The target is a DUF4355 domain-containing protein.

Target sequence: MKEKIFNALKQEYKALGLSDEILQGHANALGTTGLVTDENLNLVISAQKDFLTGLQSGIDKRVTSAREKALADAKKADDEAKAGAARKKAEEDAKKADEGKPEWQKEMDKRFEEYSKKEIEREKEFNALKEKYDALEKEKTETSRTNTILSKAKELGIPDWRIKEGFAISADADETVINSHLTTVATNLKTANLPSNRMGHILDDGKPSKEQISDIANSLIH

Starting minibinder sequence: MSRTYTKAEIREIIRKLFRAMMEAEREFLEALGQGAPDERLDRLYRRYVDLQAALAYFIVEAR

Structure prediction before any mutation:
Amino acid sequence: MKEKIFNALKQEYKALGLSDEILQGHANALGTTGLVTDENLNLVISAQKDFLTGLQSGIDKRVTSAREKALADAKKADDEAKAGAARKKAEEDAKKADEGKPEWQKEMDKRFEEYSKKEIEREKEFNALKEKYDALEKEKTETSRTNTILSKAKELGIPDWRIKEGFAISADADETVINSHLTTVATNLKTANLPSNRMGHILDDGKPSKEQISDIANSLIH
Amino acid sequence: MSRTYTKAEIREIIRKLFRAMMEAEREFLEALGQGAPDERLDRLYRRYVDLQAALAYFIVEAR
């Protein structure tokens, strides 16, 4: 009888997407009652639609909850993995705990374990891809930011030698801070480029001394 | 309390089984979605399956 029930469930409810293991487990439970006969088989099979739909929904909810918990536990377990060579001995003792469970519960436990394992691998793949996208987005942002700084520096008349020295702009500075910094650099260079450029062979790397500043001031008076 | 049931008695058994089966189904599916402990889920599932099979048996008997 169990096999008749399973074949009929599989044929009738193929579109629901339940695994053969779940359908076999449910068929085994029905057959174990001893109350499904050839005379009521079609009635029993036709009555399963609402239950199997609800079962699929309930399994999905439970898997989602287990996924959220497994991700939290995996993060905690990574922190503890460095501390525990002694816990490897306890893994062999966990295999003996499955005896006594009904078939549908064993199948659900297997599915939770397999799904959790697949979700950990998917999470690793997603995190690796997210890290690549974040790195690419950061690189694009930094390149765009660098191009913006370069373009604005050129618009403000900052010479190439000064641009090569770089700008002390915070990595998280917005465009307002960038513009203000570049305007200050440009203004300082214009002030330093007054007659002091005629004495530029004396200036080392654009750092004028107090004496050079005095000479600049005197040059302006003439 | 006859071991042989009249058709009226079988109909009353069917009504009681149908009501009990629907309640058992609702209880099991709610508990499953809420993440109830495995022992409780097993008890609710077995109760539902037993009631459903009994209902199907008595529906044939009522013919």
């Amino acid at each position: 009888m169990k096999e008749k029930i399973f074949n009929a469930l599989k044929q009738e409810y193929k579109a629901l997407g339940l695994s053969d293991e779940i359908l076999q487990g449910h068929a085994n439970a029905l057959g174990t009652t001893g109350l499904v006969t050839d005379e009521n088989l079609n009635l029993v099979i036709s009555a399963q639609k609402d239950f199997l739909t609800g079962l699929q929904s309930g399994i999905d909810k439970r898997v989602t909850s287990a996924r959220e918990k497994a991700l939290a536990d995996a993060k905690k377990a990574d922190d503890e993995a460095k501390a525990g060579a002694a816990r490897k001995k306890a893994e062999e003792d966990a295999k003996k705990a499955d005896e006594g469970k009904p078939e549908w519960q064993k199948e659900m436990d297997k599915r939770f374990e397999e799904y959790s394992k697949k979700e950990i691998e998917r999470e690793k793949e997603f995190n690796a891809l997210k890290e690549k996208y974040d790195a690419l987005e950061k690189e694009k942002t930094e390149t765009s930011r660098t191009n913006t700084i370069l373009s604005k520096a050129k618009e403000l008349g900052i010479p190439d030698w000064r641009i090569k020295e770089g700008f002390a702009i915070s990595a998280d500075a917005d465009e307002t801070v960038i513009n203000s910094h570049l305007t200050t650099v440009a203004t300082n260079l214009k002030t330093a480029n007054l007659p002091s450029n005629r004495m530029g062979h004396i200036l080392d790397d654009g750092k004028p001394s107090k004496e050079q500043i005095s000479d600049i001031a005197n040059s302006l008076i003439h | 309390m006859s071991r042989t049931y009249t058709k009226a008695e079988i109909r009353e058994i069917i009504r009681k089984l149908f009501r009990a089966m629907m309640e058992a189904e609702r209880e099991f599916l709610e508990a499953l979605g809420q993440g109830a402990p495995d022992e409780r889920l097993d008890r609710l599932y077995r109760r539902y399956v037993d009631l459903q099979a009994a209902l199907a048996y008595f529906i044939v008997e009522a013919r």

Nothing here has been measured; all structures and outcomes are computed predictions.

## Variant 1: V49->Y

The V49->Y variant is predicted to bind less tightly than the starting design, which stays the reference. V49, on the binder's second helix, rests against target A29 and L30. With tyrosine there, the binder has no dependable placement, perhaps because the ring is too large for a spot that suits valine.

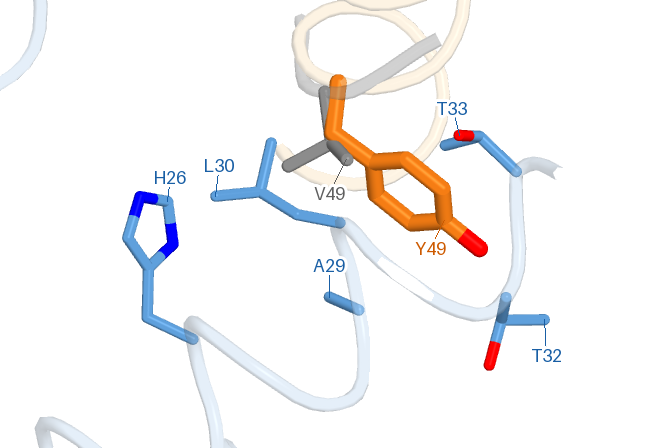
V49->Y is laid onto the reference pose, with the old side chain gray, the new one orange, and target H26, A29, L30, T32 and T33 blue. Only one of the repeated predictions is pictured each time, with dashes for its possible hydrogen bonds; the text follows the consensus of the predictions, so the two can differ.

## Variant 2: L32->V, A56->R, I59->M

With L32->V, A56->R and I59->M together, predicted binding suffers, and none is kept. In the reference, L32 on the binder's first helix meets target L55 and G58, while A56 and I59 on the second meet target N40 and L43, respectively. The variant's docking is uncertain, and no single swap can be blamed.

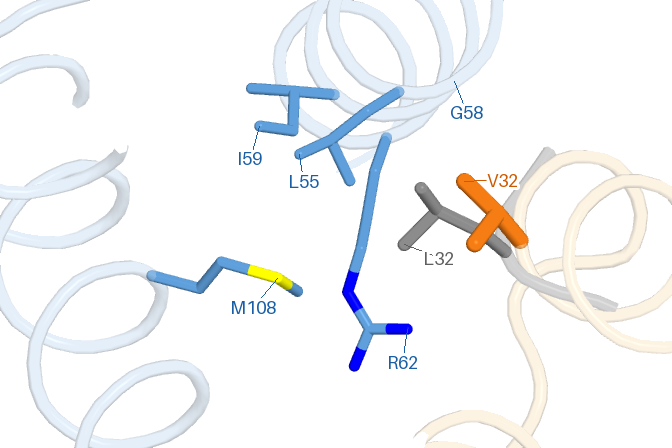
L32->V is overlaid on the reference pose beside target L55, G58, I59 and R62.

## Variant 3: A56->Q

Introducing A56->Q lowers the expected affinity, so alanine stays. Its methyl group lies against target N40, whereas the glutamine variant yields no reliable arrangement. A flexible polar amide may be a poor match for nearby target L43, V44 and A47, all nonpolar.

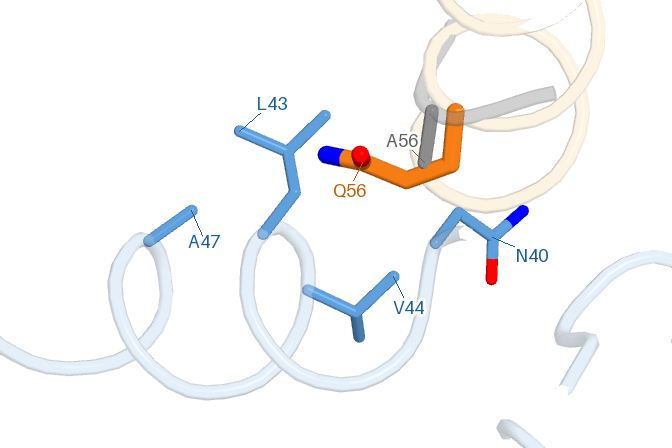
A56->Q is overlaid on the reference pose near target N40, L43, V44 and A47.

## Variant 4: E25->L, A56->L, Y57->F

The variant carrying E25->L, A56->L and Y57->F is modelled as binding more weakly than the reference and is dropped. Binder E25, in the first helix, lies against target F51 and hydrogen-bonds to its backbone; binder A56 meets target N40, and binder Y57 meets target L35. Leucine cannot make that hydrogen bond, but with several swaps and no trustworthy pose, the cause stays open.

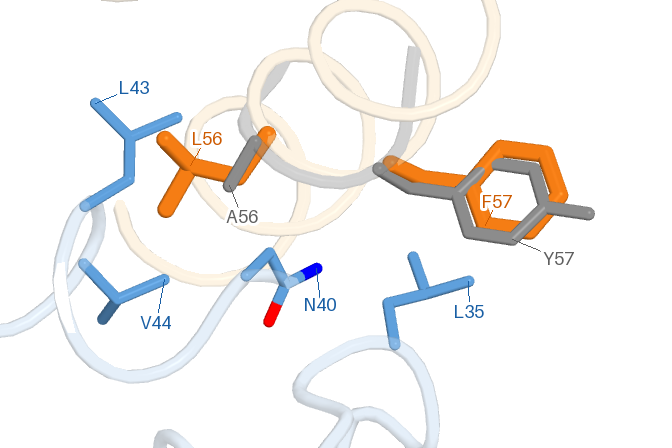
A56->L and Y57->F are overlaid on the reference pose by target L35, N40, L43 and V44.

## Variant 5: Q52->K

For Q52->K, predicted binding worsens, and glutamine is retained. Q52, on the binder's second helix, hydrogen-bonds to target Q48; the lysine variant cannot be placed with confidence. An amide both donates and accepts hydrogen bonds, while lysine only donates and adds a charge, which may explain the loss.

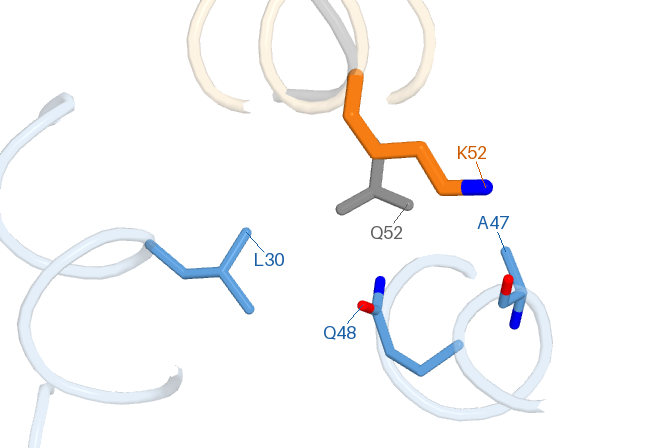
Q52->K is overlaid on the reference pose with target L30, A47 and Q48.

## Variant 6: G33->F, A36->F, A53->E

Making G33->F, A36->F and A53->E reduces the computed affinity, leaving the reference unchanged. Binder G33 only grazes target G58 and K61, the backbone of binder loop residue A36 hydrogen-bonds to target R62, and binder A53 sits against target T33 and L35. The variant has no clear pose. Added bulk or a charge beside leucine could be responsible, but these are not separated.

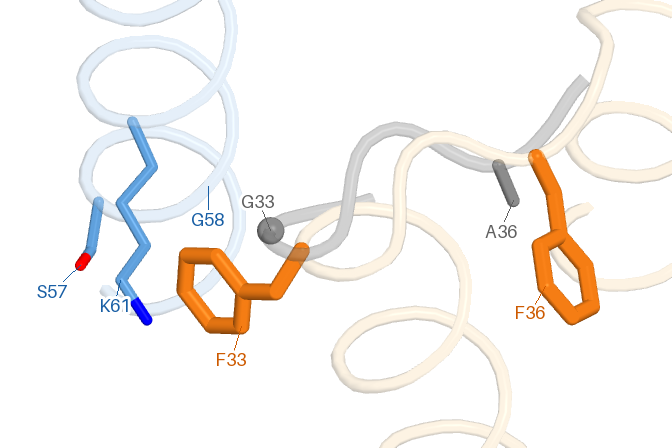
G33->F and A36->F are overlaid on the reference pose near target S57, G58 and K61.

## Variant 7: Y45->V

The Y45->V variant is predicted to hold the target less tightly, so tyrosine remains. Y45, on the binder's second helix, hydrogen-bonds to target H26 and lies against target H26, A29 and F51. Valine has neither the reach nor the hydroxyl, a plausible reason why no convincing complex emerges.

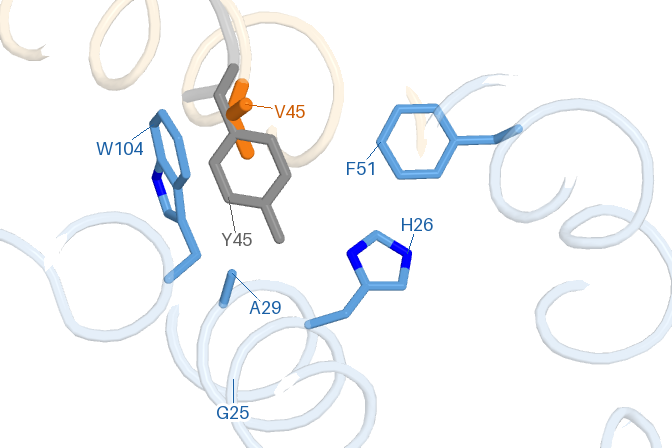
Y45->V is overlaid on the reference pose among target G25, H26, A29, F51 and W104.

## Variant 8: L32->I

With L32->I, modelled binding declines, and the swap is discarded. Leucine's contacts with target L55 and G58 give way to an uncertain placement. The two side chains are the same size, so shape is the likely issue: isoleucine branches next to the backbone and is less favorable in a helix.

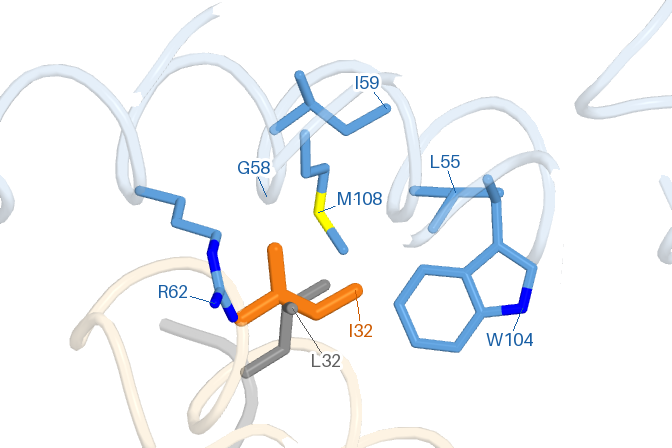
L32->I is shown with target L55, G58, I59, R62, W104 and M108.

## Variant 9: A56->Y

Introducing A56->Y raises the predicted affinity, and this variant becomes the reference. Where alanine touched target N40, tyrosine lies across target L43, V44 and A47. A broad ring probably covers this nonpolar patch in a way glutamine could not. The binder also docks differently, so the gain may extend beyond this residue.

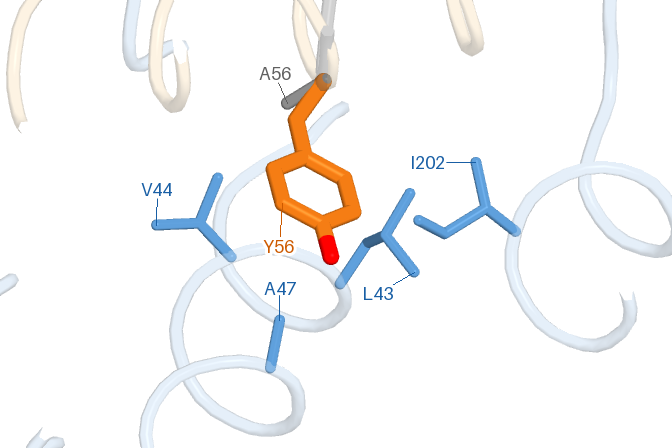
A56->Y is shown with target L43, V44, A47 and I202, the previous binder laid onto the new pose.

## Variant 10: L29->R

The L29->R variant is expected to bind less tightly than the new reference and is set aside. L29, on the binder's first helix, contacts target F51, G54 and L55, whereas arginine only brushes G54. The binder shifts, and its E25 loses the hydrogen bond to the target F51 backbone. This hydrophobic surface appears to suit leucine better than a long charged chain.

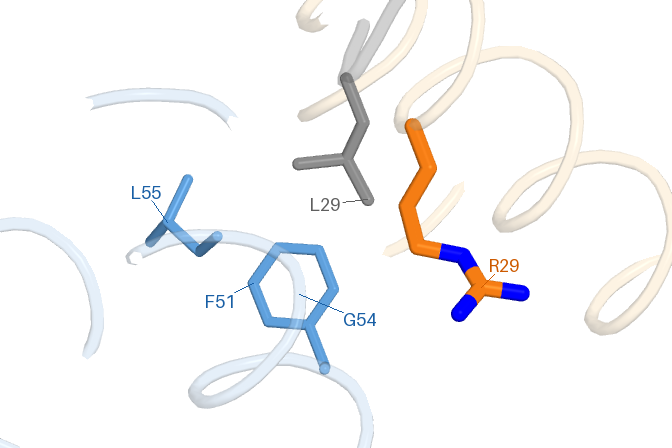
L29->R is shown against target F51, G54 and L55.

## Variant 11: R63->Y

For R63->Y, computed binding suffers, so arginine stays. Neither side chain at the binder's last position keeps a consistent contact with the target. The pose moves, but the contacts do not explain the result.

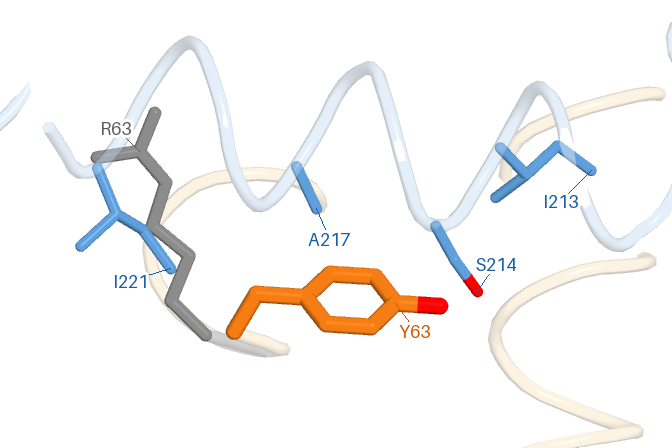
R63->Y is shown near target I213, S214, A217 and I221, the previous binder laid onto the new pose.

## Variant 12: I10->V, A62->N, R63->V

Combining I10->V, A62->N and R63->V sharply decreases the predicted affinity, and all are rejected. Binder I10 is in the first helix, and A62 and R63 are at its C-terminus; none touches the target consistently in the reference. The variant has no credible docking, and the old contacts offer no explanation.

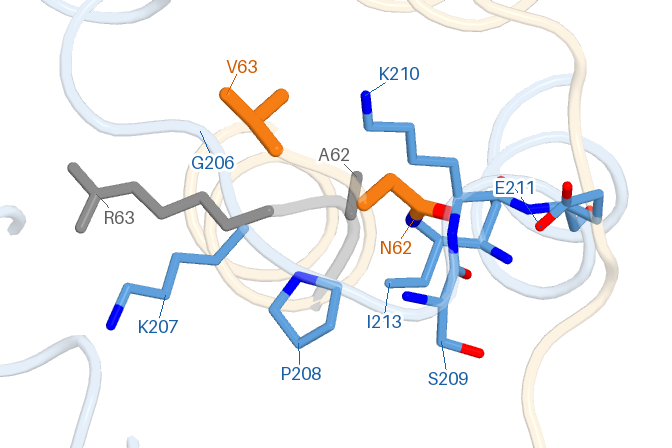
R63->V and A62->N are overlaid on the reference pose near target G206, K207, P208, K210 and I213.

## Variant 13: F58->L

The F58->L variant is predicted to bind more tightly and takes over as the reference. F58, on the binder's second helix, presses against target I216 and L220; leucine only skims target K210, I213 and S214. The pose shifts, and binder Y56 gains a backbone hydrogen bond to target N40. Since direct packing decreases, the smaller side chain may help by letting the binder seat better overall.

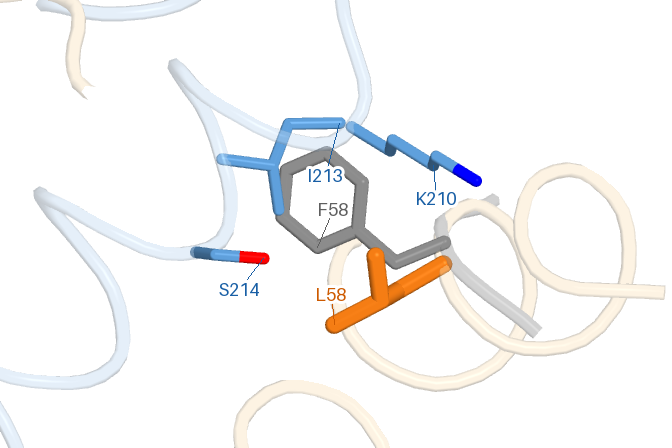
F58->L is shown with target K210, I213 and S214, the previous binder laid onto the new pose.

## Variant 14: L58->A

With L58->A, expected binding weakens, so leucine is kept. Of leucine's light contacts, alanine retains only the one with target I213. The binder moves again, and its Y56 loses the backbone hydrogen bond to target N40. The position seems to favor an intermediate size, between alanine and phenylalanine.

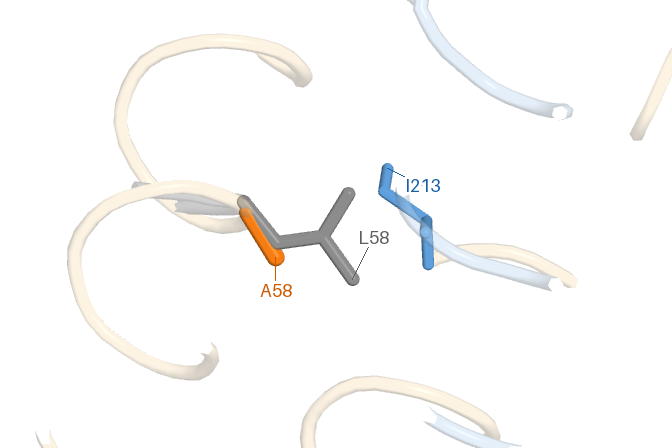
L58->A is shown beside target I213, the previous binder laid onto the new pose.

## Variant 15: Y5->N

Introducing Y5->N leaves the predicted affinity about the same, and the reference keeps tyrosine. Y5, in the binder's N-terminal loop, lies against target E211, S214 and D215 and hydrogen-bonds to D215. Asparagine hydrogen-bonds to S214 instead, suggesting that this polar surface accepts either. The backbone bond from binder Y56 to target N40 disappears here too, so it is probably not decisive.

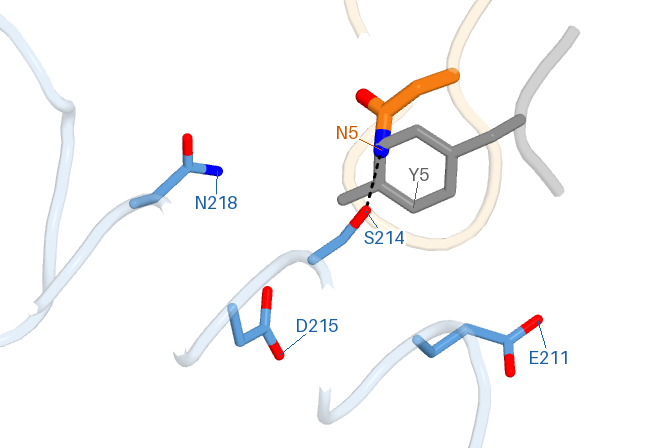
Y5->N is shown with target E211, S214, D215 and N218.

## Variant 16: L32->F

The L32->F variant is modelled as binding more tightly and becomes the reference. Leucine contacts target L55, G58 and R62; phenylalanine keeps these, reaches target I59, and adds a backbone hydrogen bond to R62. Target G58 has no side chain, which probably leaves room for a flat ring that covers more surface than leucine, isoleucine or valine can.

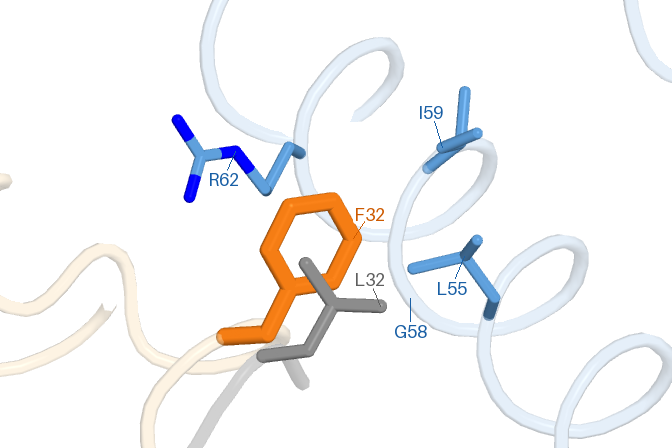
L32->F is shown against target L55, G58, I59 and R62.

## Variant 17: A62->P

For A62->P, predicted binding falls, and alanine stays. At the end of the binder's second helix, alanine grazes target K210, while proline grazes target E39 in a shifted pose. Such faint contacts explain little, though proline may distort the last helical turn.

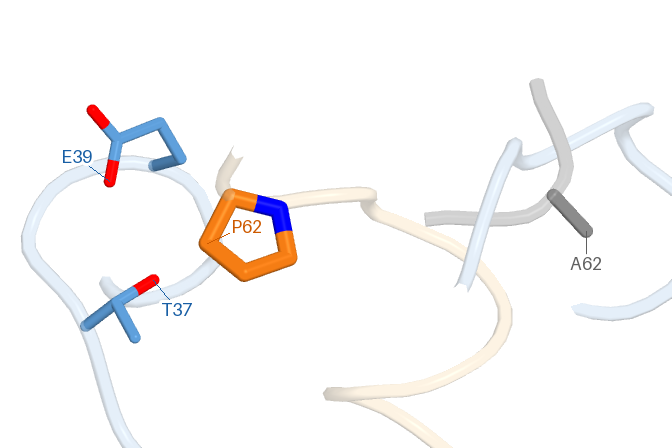
A62->P is shown near target T37 and E39, the previous binder laid onto the new pose.

## Variant 18: E25->M, D50->L, A53->T

Introducing E25->M, D50->L and A53->T increases the predicted affinity, and all are kept. Binder M25 gives up glutamate's hydrogen bond to the target F51 backbone but lies against target D50 and F51. Binder D50 hardly reached target T33, whereas leucine meets hydrophobic target M199 and L220. Binder T53 keeps alanine's contacts with target T33 and L35, adds L30 and V36, and hydrogen-bonds to T33. Binder S2 also comes to rest on target E211. Broader nonpolar contact may account for the gain, but no swap can be credited alone.

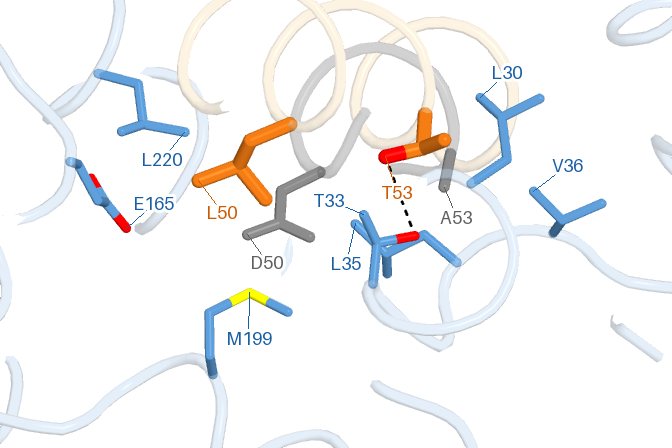
A53->T and D50->L are shown among target L30, T33, L35, V36, M199 and L220.

## What the predictions favor

Variant 18 is the best design overall, carrying E25->M, L32->F, D50->L, A53->T, A56->Y and F58->L. Its interface is modelled with confidence, and it is predicted to bind far better than the starting design.

Final sequence: MSRTYTKAEIREIIRKLFRAMMEAMREFLEAFGQGAPDERLDRLYRRYVLLQTALYYLIVEAR

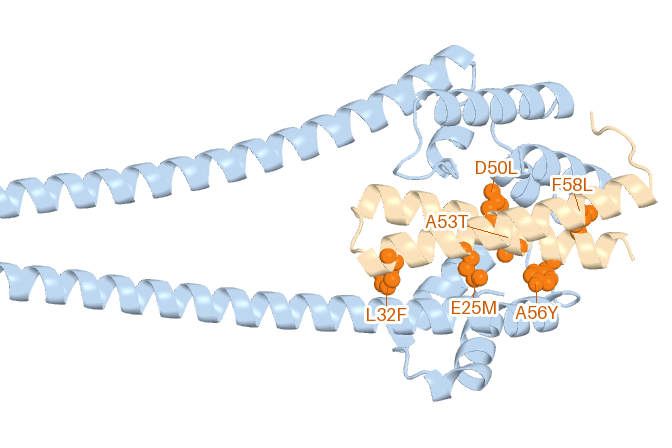
The final complex shows the target in pale blue, the binder in pale orange, and side chains changed from the start as orange spheres.

The predictions favor hydrophobic coverage of the target's helices. The binder's first helix covers the target surface from F51 to R62, with leucine at 29 and phenylalanine at 32 best supported. On the second helix, they favor tyrosine at 56 over target L43, V44 and A47, compact valine at 49 against target A29 and L30, and mid-sized leucine at 58 beside target I213. Binder Y45 and Q52 supply hydrogen bonds to target H26 and Q48 and are worth preserving. Binder M25, L50 and T53 are supported only as a set.

The binder also meets the target's C-terminal helix. Hydrophobic binder L17, A20 and L51 contact target A217, L220 and I221, while binder S2, R3 and Y5 hydrogen-bond to target D215. Among these, only position 5 is varied, and it tolerates asparagine.

At binder positions, the predictions argue against arginine at 29, isoleucine at 32, valine at 45, tyrosine at 49, lysine at 52, glutamine at 56, and alanine or phenylalanine at 58. They also favor leaving the binder's A62 and R63 alone, since every variant altering them fares worse despite their scant contact with the target.